Student: A lone histidine sits at the end of a helix in this site on peptidyl-prolyl cis-trans isomerase C. How does a nanobody meet it?

Target: MFGWNKKKKTASARHILVSDREQCEALKAVIEAGADFAEVAKQHSTCPSGKNGGDLGSFRERQMVKEFNDVVFSAELHKVHGPVKTQFGYHLIEITERSTDK

Starting nanobody: QVQLVESGGGSVQAGGSLRLSCAASGKISSDAILGWFRQAPGKEREGVAALNLGYDRTYYADSVKGRFTVSLDNAKNTVYLQMNSLKPEDTALYYCAAIQPVYDGGELRGTYVYWGQGTQVTVSA

Co-folded model of the target and the binder:
Amino acid sequence: MFGWNKKKKTASARHILVSDREQCEALKAVIEAGADFAEVAKQHSTCPSGKNGGDLGSFRERQMVKEFNDVVFSAELHKVHGPVKTQFGYHLIEITERSTDK
Amino acid sequence: QVQLVESGGGSVQAGGSLRLSCAASGKISSDAILGWFRQAPGKEREGVAALNLGYDRTYYADSVKGRFTVSLDNAKNTVYLQMNSLKPEDTALYYCAAIQPVYDGGELRGTYVYWGQGTQVTVSA
């Protein structure tokens, strides 16, 4: 039965996690006005990844919670997406690499 | 706690200038982002200009670069937005905001956003 190998999709992204939609929208607006994503993540993201500019590194499809996963594997690369609601709060997400978009 | 009060809005002809003020009461965090935002009818609120105190940097939306300047007077605890060469497209309700990190036990717990009530800017052709 083993002879097939289905490649898993992978992506790299960074994100900012905050607890409130209004906070998330305010941070998105500042980034869209030119603020550096990594600096904002270090100041405001409550995820441990915030200390590294929100960088999540590379991960496989379905490794993250559904709402996050769906954005990462469908939305435009190199753009800030959100607010994205998950069980953890509200995310801003920037997809930096995706295996299907090489 | 931070309270923000905007002033300086009004009506002006295209090409004119206005200076908005945002007086803050209360303590502004040394790594706060102080920003100007605007919302035109039927549109989402957008960022116009911001000052990130933690990195000592200013930012401007592409639509206002070269025309608008954000500044801070620490002695007066007041943020300004100088708006030159105004266009009808700049018509909006302008808000200032302070976006501040909150720490508990040395850990970042979240962000508070403090908004002013807004001041109307109307630019006629």

Tutor: All structures and binding effects here are inferred by computation, not observed. Numbering runs sequentially along each chain, with no antibody scheme. That histidine is the target's His44, and CDR3 residues Pro101, Leu108 and Thr111 gather around it. CDR1 and CDR2 reach the target's Gln43, CDR2 also meets Glu39, and the framework lies along the neighbouring helix, from Glu22 to Ala33. Each mutant is compared with its parent, the best design so far.

Student: What does R57K/L108Y/T111S do to the nanobody?

Tutor: It ranks worse. In the parent, Arg57 forms a salt bridge with the target's Glu39, Leu108 rests against His44 and Ser45, and Thr111 hydrogen-bonds to Gln23 and His44. The mutant cannot be placed reliably, and the blame cannot be divided among its mutations.

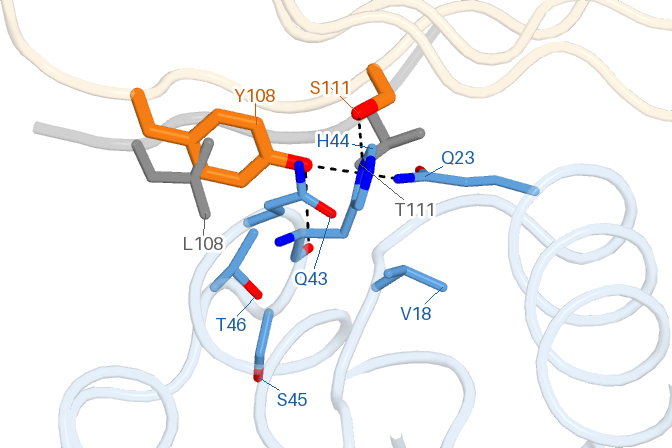
L108Y and T111S near the target's Gln23, His44 and Ser45, with old side chains gray, new ones orange and target residues blue. Each close-up shows one of several predicted models, with close polar atoms joined by dashes; some don't hold up in repeat predictions, and the text doesn't count them.

Student: What about Y55R, in CDR2?

Tutor: It is predicted to be deleterious. Like the tyrosine, arginine lies against the target's Glu39 and Gln43, and it adds a salt bridge to Glu39. But the binder's Asp31 loses its backbone hydrogen bond to Gln43. Since Arg57 already pairs with Glu39, another positive charge may offer less than the ring does.

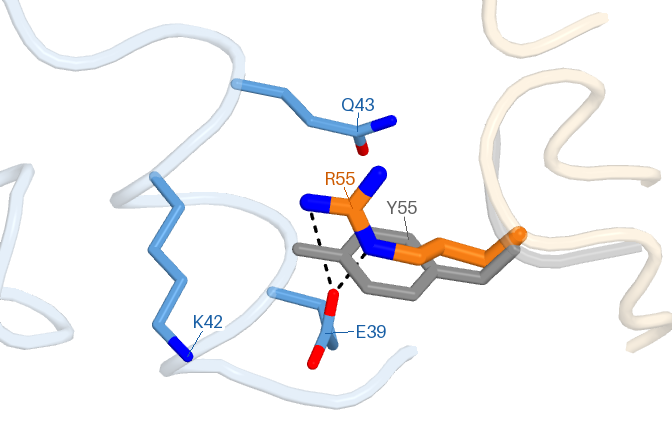
Y55R beside the target's Glu39, Lys42 and Gln43.

Student: And V102R, in CDR3?

Tutor: This mutant ranks better and becomes the parent. Neither valine nor arginine touches the target consistently, and the binder's Ile99 and Leu108 actually lose contact with Leu27 and Ser45, respectively. The contacts do not explain the gain.

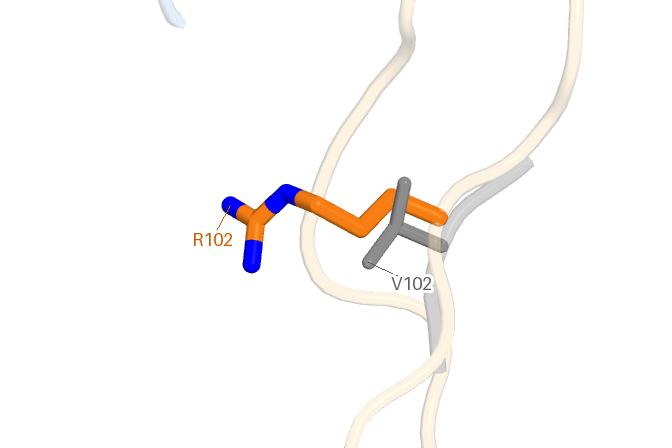
V102R, with no target residue near enough to draw.

Student: How does L108F fare?

Tutor: It ranks worse. In this parent, Leu108 touches the target's Gln43 and His44, whereas phenylalanine reaches Thr46 instead. The binder's Pro101 also leaves His44, and Ala61 loses a backbone hydrogen bond to Ala33, although Thr111 gains a bond to the His44 backbone. In these surroundings, the ring seems to unsettle the loop's fit.

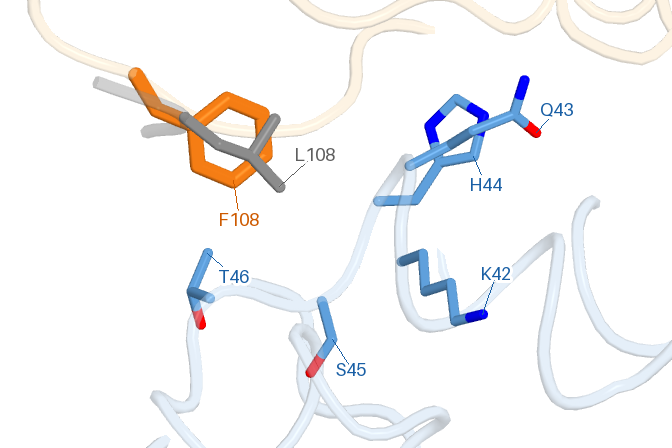
L108F beside the target's Gln43, His44 and Thr46.

Student: What happens with P101R?

Tutor: It is predicted to be strongly deleterious. Proline rests on the target's His44, while arginine lies along Gln43 and hydrogen-bonds to its backbone. The binder's Leu108 shifts from His44 to Thr46, and Ala61 again loses its bond to Ala33. Here the new bonding apparently fails to make up for the packing lost around the histidine.

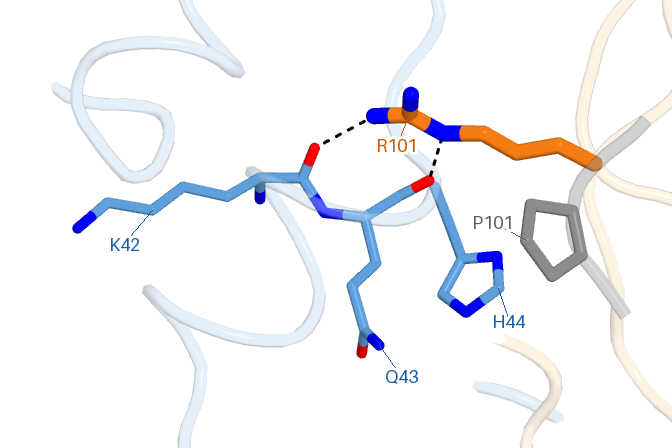
P101R near the target's Lys42, Gln43 and His44.

Student: Take D31T/N52S/R57K, across CDR1 and CDR2.

Tutor: That combination ranks worse. Asp31 and Asn52 both hydrogen-bond to the target's Gln43, but threonine only leans on it and the shorter serine hardly reaches it. Lys57 keeps the salt bridge to Glu39 without arginine's packing. Losing the bonds to Gln43 is a plausible cause, though no mutation is tested separately.

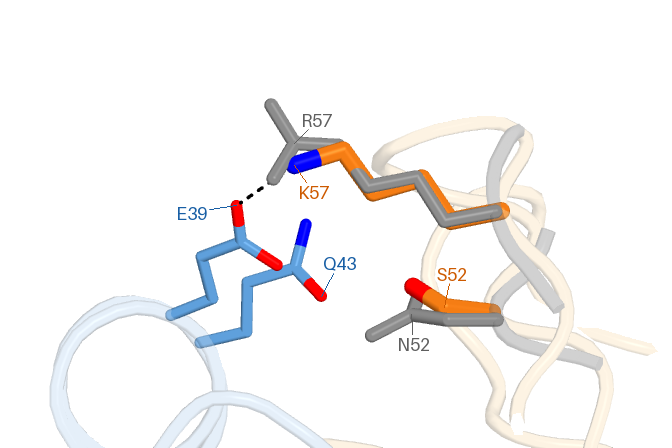
R57K and N52S with the target's Glu39 and Gln43.

Student: And L108Y by itself?

Tutor: It ranks far worse. Leucine's contacts with the target's Gln43 and His44 give way to an uncertain binding arrangement. Tyrosine differs from phenylalanine only by a hydroxyl, so that polar tip may be hard to accommodate here.

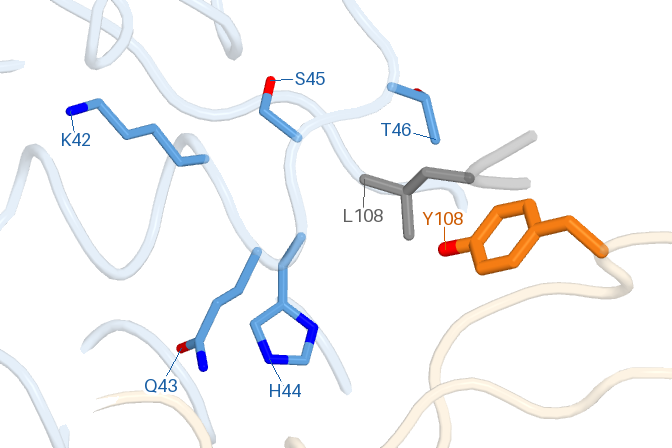
L108Y laid onto the parent's pose, near the target's Gln43, His44 and Thr46.

Student: What does I99T do, at the base of CDR3?

Tutor: The prediction is strongly deleterious. Isoleucine sits against the target's Ala26, and with threonine no dependable complex emerges. A smaller, polar side chain probably covers this hydrophobic helix face poorly.

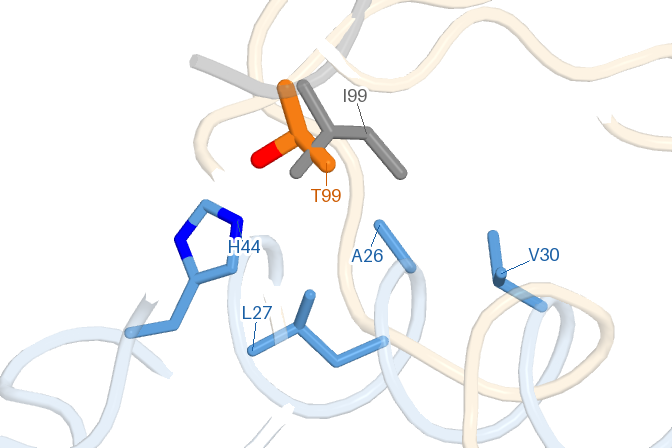
I99T laid onto the parent's pose, facing the target's Ala26, Leu27 and Val30.

Student: How about Y112K, also in CDR3?

Tutor: It is predicted to be beneficial, and joins V102R in the parent. Neither side chain makes lasting contact with the target. The binder's Ala61 gains packing against Ala33, but that distant change leaves the reason unclear.

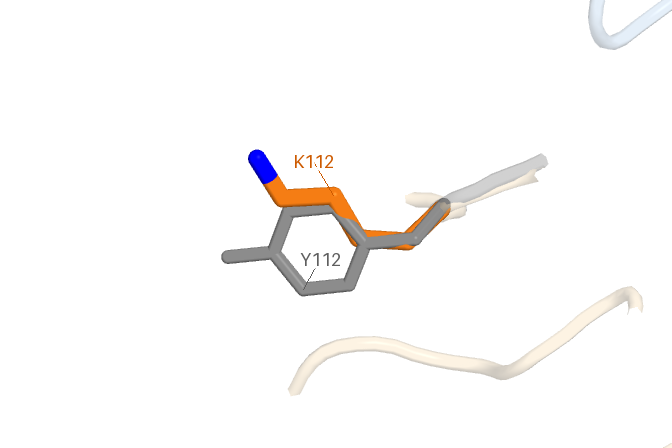
Y112K, with no target residue within drawing range.

Student: What comes of Q100E/P101R/L108F?

Tutor: It ranks better, and all three mutations are carried forward. Position 100 only grazes the target's His44, before and after. Arg101 trades proline's His44 contact for Gln43 and its backbone, as it does alone. This time, though, Phe108 keeps Gln43 and His44 while adding Thr46, and Ile99 regains Leu27.

P101R and L108F each rank worse singly, so context matters. Perhaps the ring covers the histidine that proline vacates, but Glu100 and the inherited Lys112 may also contribute.

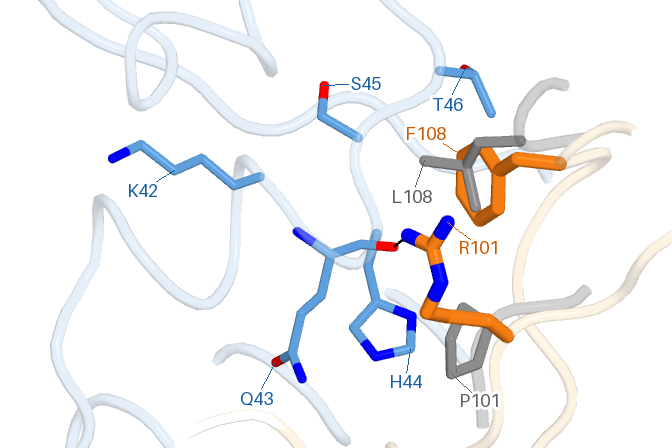
L108F and P101R around the target's Gln43, His44 and Thr46.

Student: And if R101P restores the proline?

Tutor: The reversion ranks worse. Proline returns to the target's His44, and the hydrogen bond to the Gln43 backbone disappears. This isolates arginine as helpful in the present loop, possibly because Phe108 already covers the histidine.

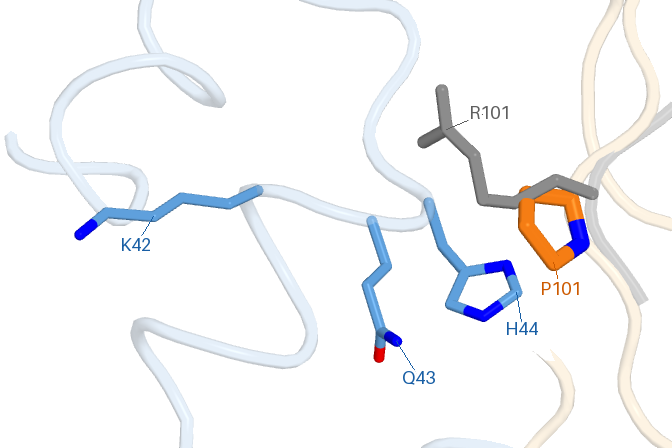
R101P next to the target's Lys42, Gln43 and His44.

Student: What is the result of T111R?

Tutor: It is predicted to be highly deleterious. Threonine nestles between the target's Gln23 and His44, hydrogen-bonding to both. The arginine mutant has no trustworthy placement, which suggests that the space cannot take a long, charged side chain.

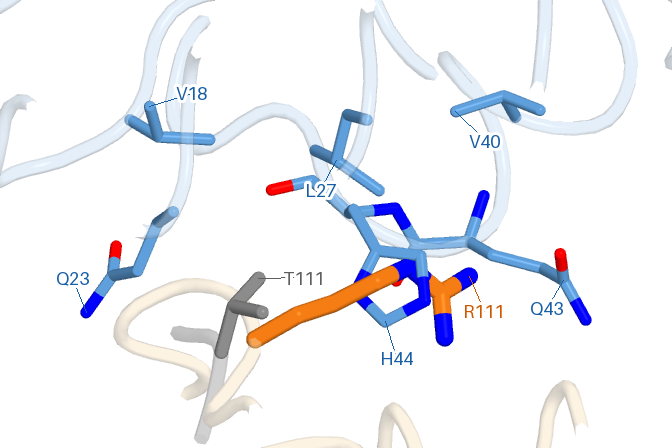
T111R laid onto the parent's pose, among the target's Val18, Gln23, Leu27 and His44.

Student: And T111S?

Tutor: This too ranks far worse. Serine still touches and hydrogen-bonds to the target's Gln23 and His44, but threonine's backbone bond to Gln23 is gone. The contacts change little for so large a drop. Threonine's methyl group may fill the space and hold the residue in the orientation it needs.

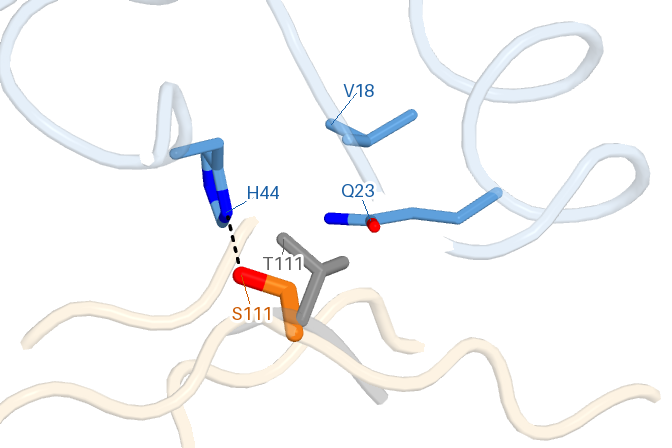
T111S with the target's Val18, Gln23 and His44.

Student: Where does Y59L/I99W/F108K land?

Tutor: It ranks far worse than the parent. There, Tyr59 covers the target's Gly34 and Ala35 and hydrogen-bonds to Glu39, Ile99 meets Ala26 and Leu27, and Phe108 spans Gln43, His44 and Thr46. The mutant's position is unresolved. A lost hydroxyl, a bulky indole or a charge replacing a ring could each be responsible.

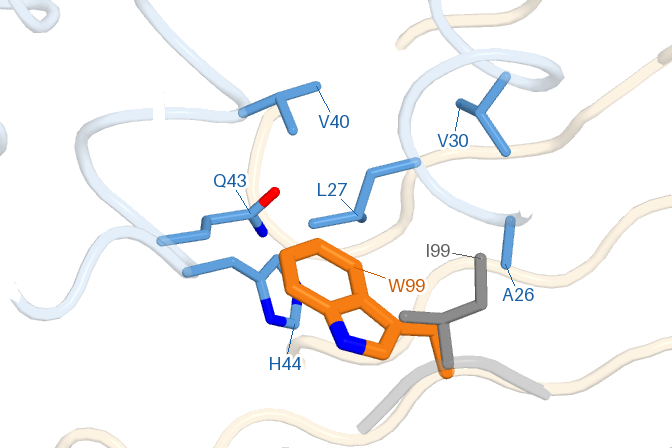
I99W laid onto the parent's pose, by the target's Ala26, Leu27 and Val30.

Student: What about F108P/T111S/K112Y?

Tutor: A strongly deleterious effect is predicted. Pro108 keeps none of phenylalanine's contacts, Ser111 touches only the target's Gln23, without hydrogen bonds, and Tyr112 merely brushes that residue. The binder's Arg101 picks up His44, apparently too little compensation. T111S is costly alone, so the other mutations' shares are unknown.

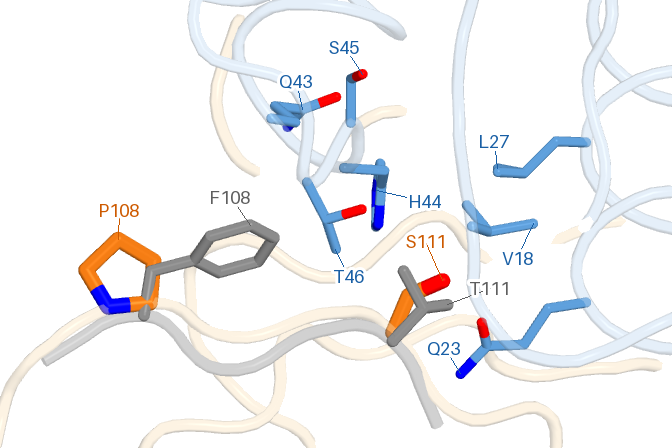
T111S and F108P near the target's Gln23, Gln43, His44 and Thr46.

Student: And I33R, in CDR1?

Tutor: It ranks far worse. Isoleucine lies against the target's Val30, while the arginine mutant adopts a different pose, in which that residue just skims the target's Phe2. A long, charged side chain probably cannot settle on the nonpolar patch.

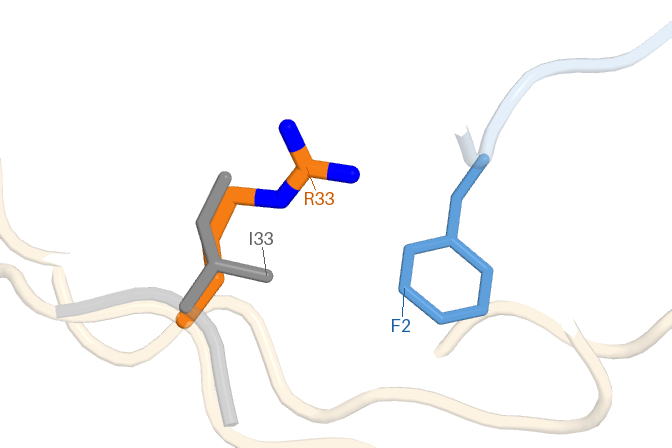
I33R with the parent laid onto the new pose, near the target's Phe2.

Student: Which design comes out best overall?

Tutor: The one carrying Q100E/P101R/V102R/L108F/Y112K. It ranks far better than the start, and its interface is predicted with confidence.

Final nanobody: QVQLVESGGGSVQAGGSLRLSCAASGKISSDAILGWFRQAPGKEREGVAALNLGYDRTYYADSVKGRFTVSLDNAKNTVYLQMNSLKPEDTALYYCAAIERRYDGGEFRGTKVYWGQGTQVTVSA

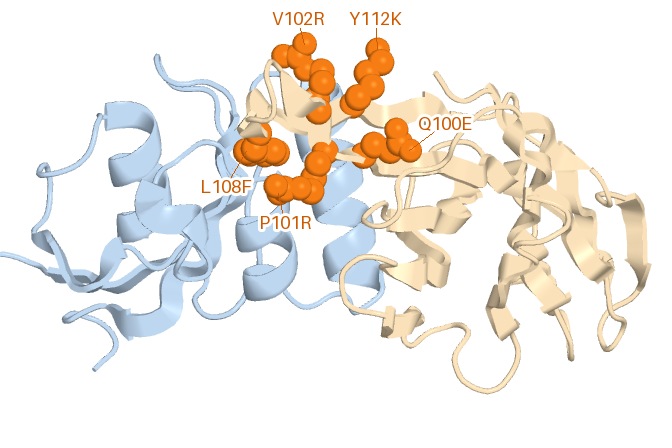
The final complex, with the target pale blue, the binder pale orange and side chains that differ from the start as orange spheres.

Student: So what does this target want from a binder?

Tutor: The predictions favor nonpolar cover for its Ala26, Leu27, Ala29 and Val30, supplied by the binder's Ile33, Phe37, Ile99 and Val113. The backbones of binder residues Tyr60 and Ala61 bond to Ala33, and Trp115 bonds to Glu22.

Around the target's Glu39 and Gln43, they favor keeping the binder's polar network: Arg57 for the salt bridge, Tyr59, Asn52 and the Asp31 backbone for hydrogen bonds, and the Tyr55 ring for packing.

At the target's His44, they favor threonine at binder position 111, where both a smaller and a larger side chain fare badly. Arg101 and Phe108 are favored as a set with Glu100, whose own role is untested. Arg102 and Lys112 help without steady contact.

They disfavor arginine at binder positions 33 and 55, threonine at 99 and tyrosine at 108. An added salt bridge or hydrogen bond does not ensure better predicted binding, especially when neighbouring contacts are lost in exchange.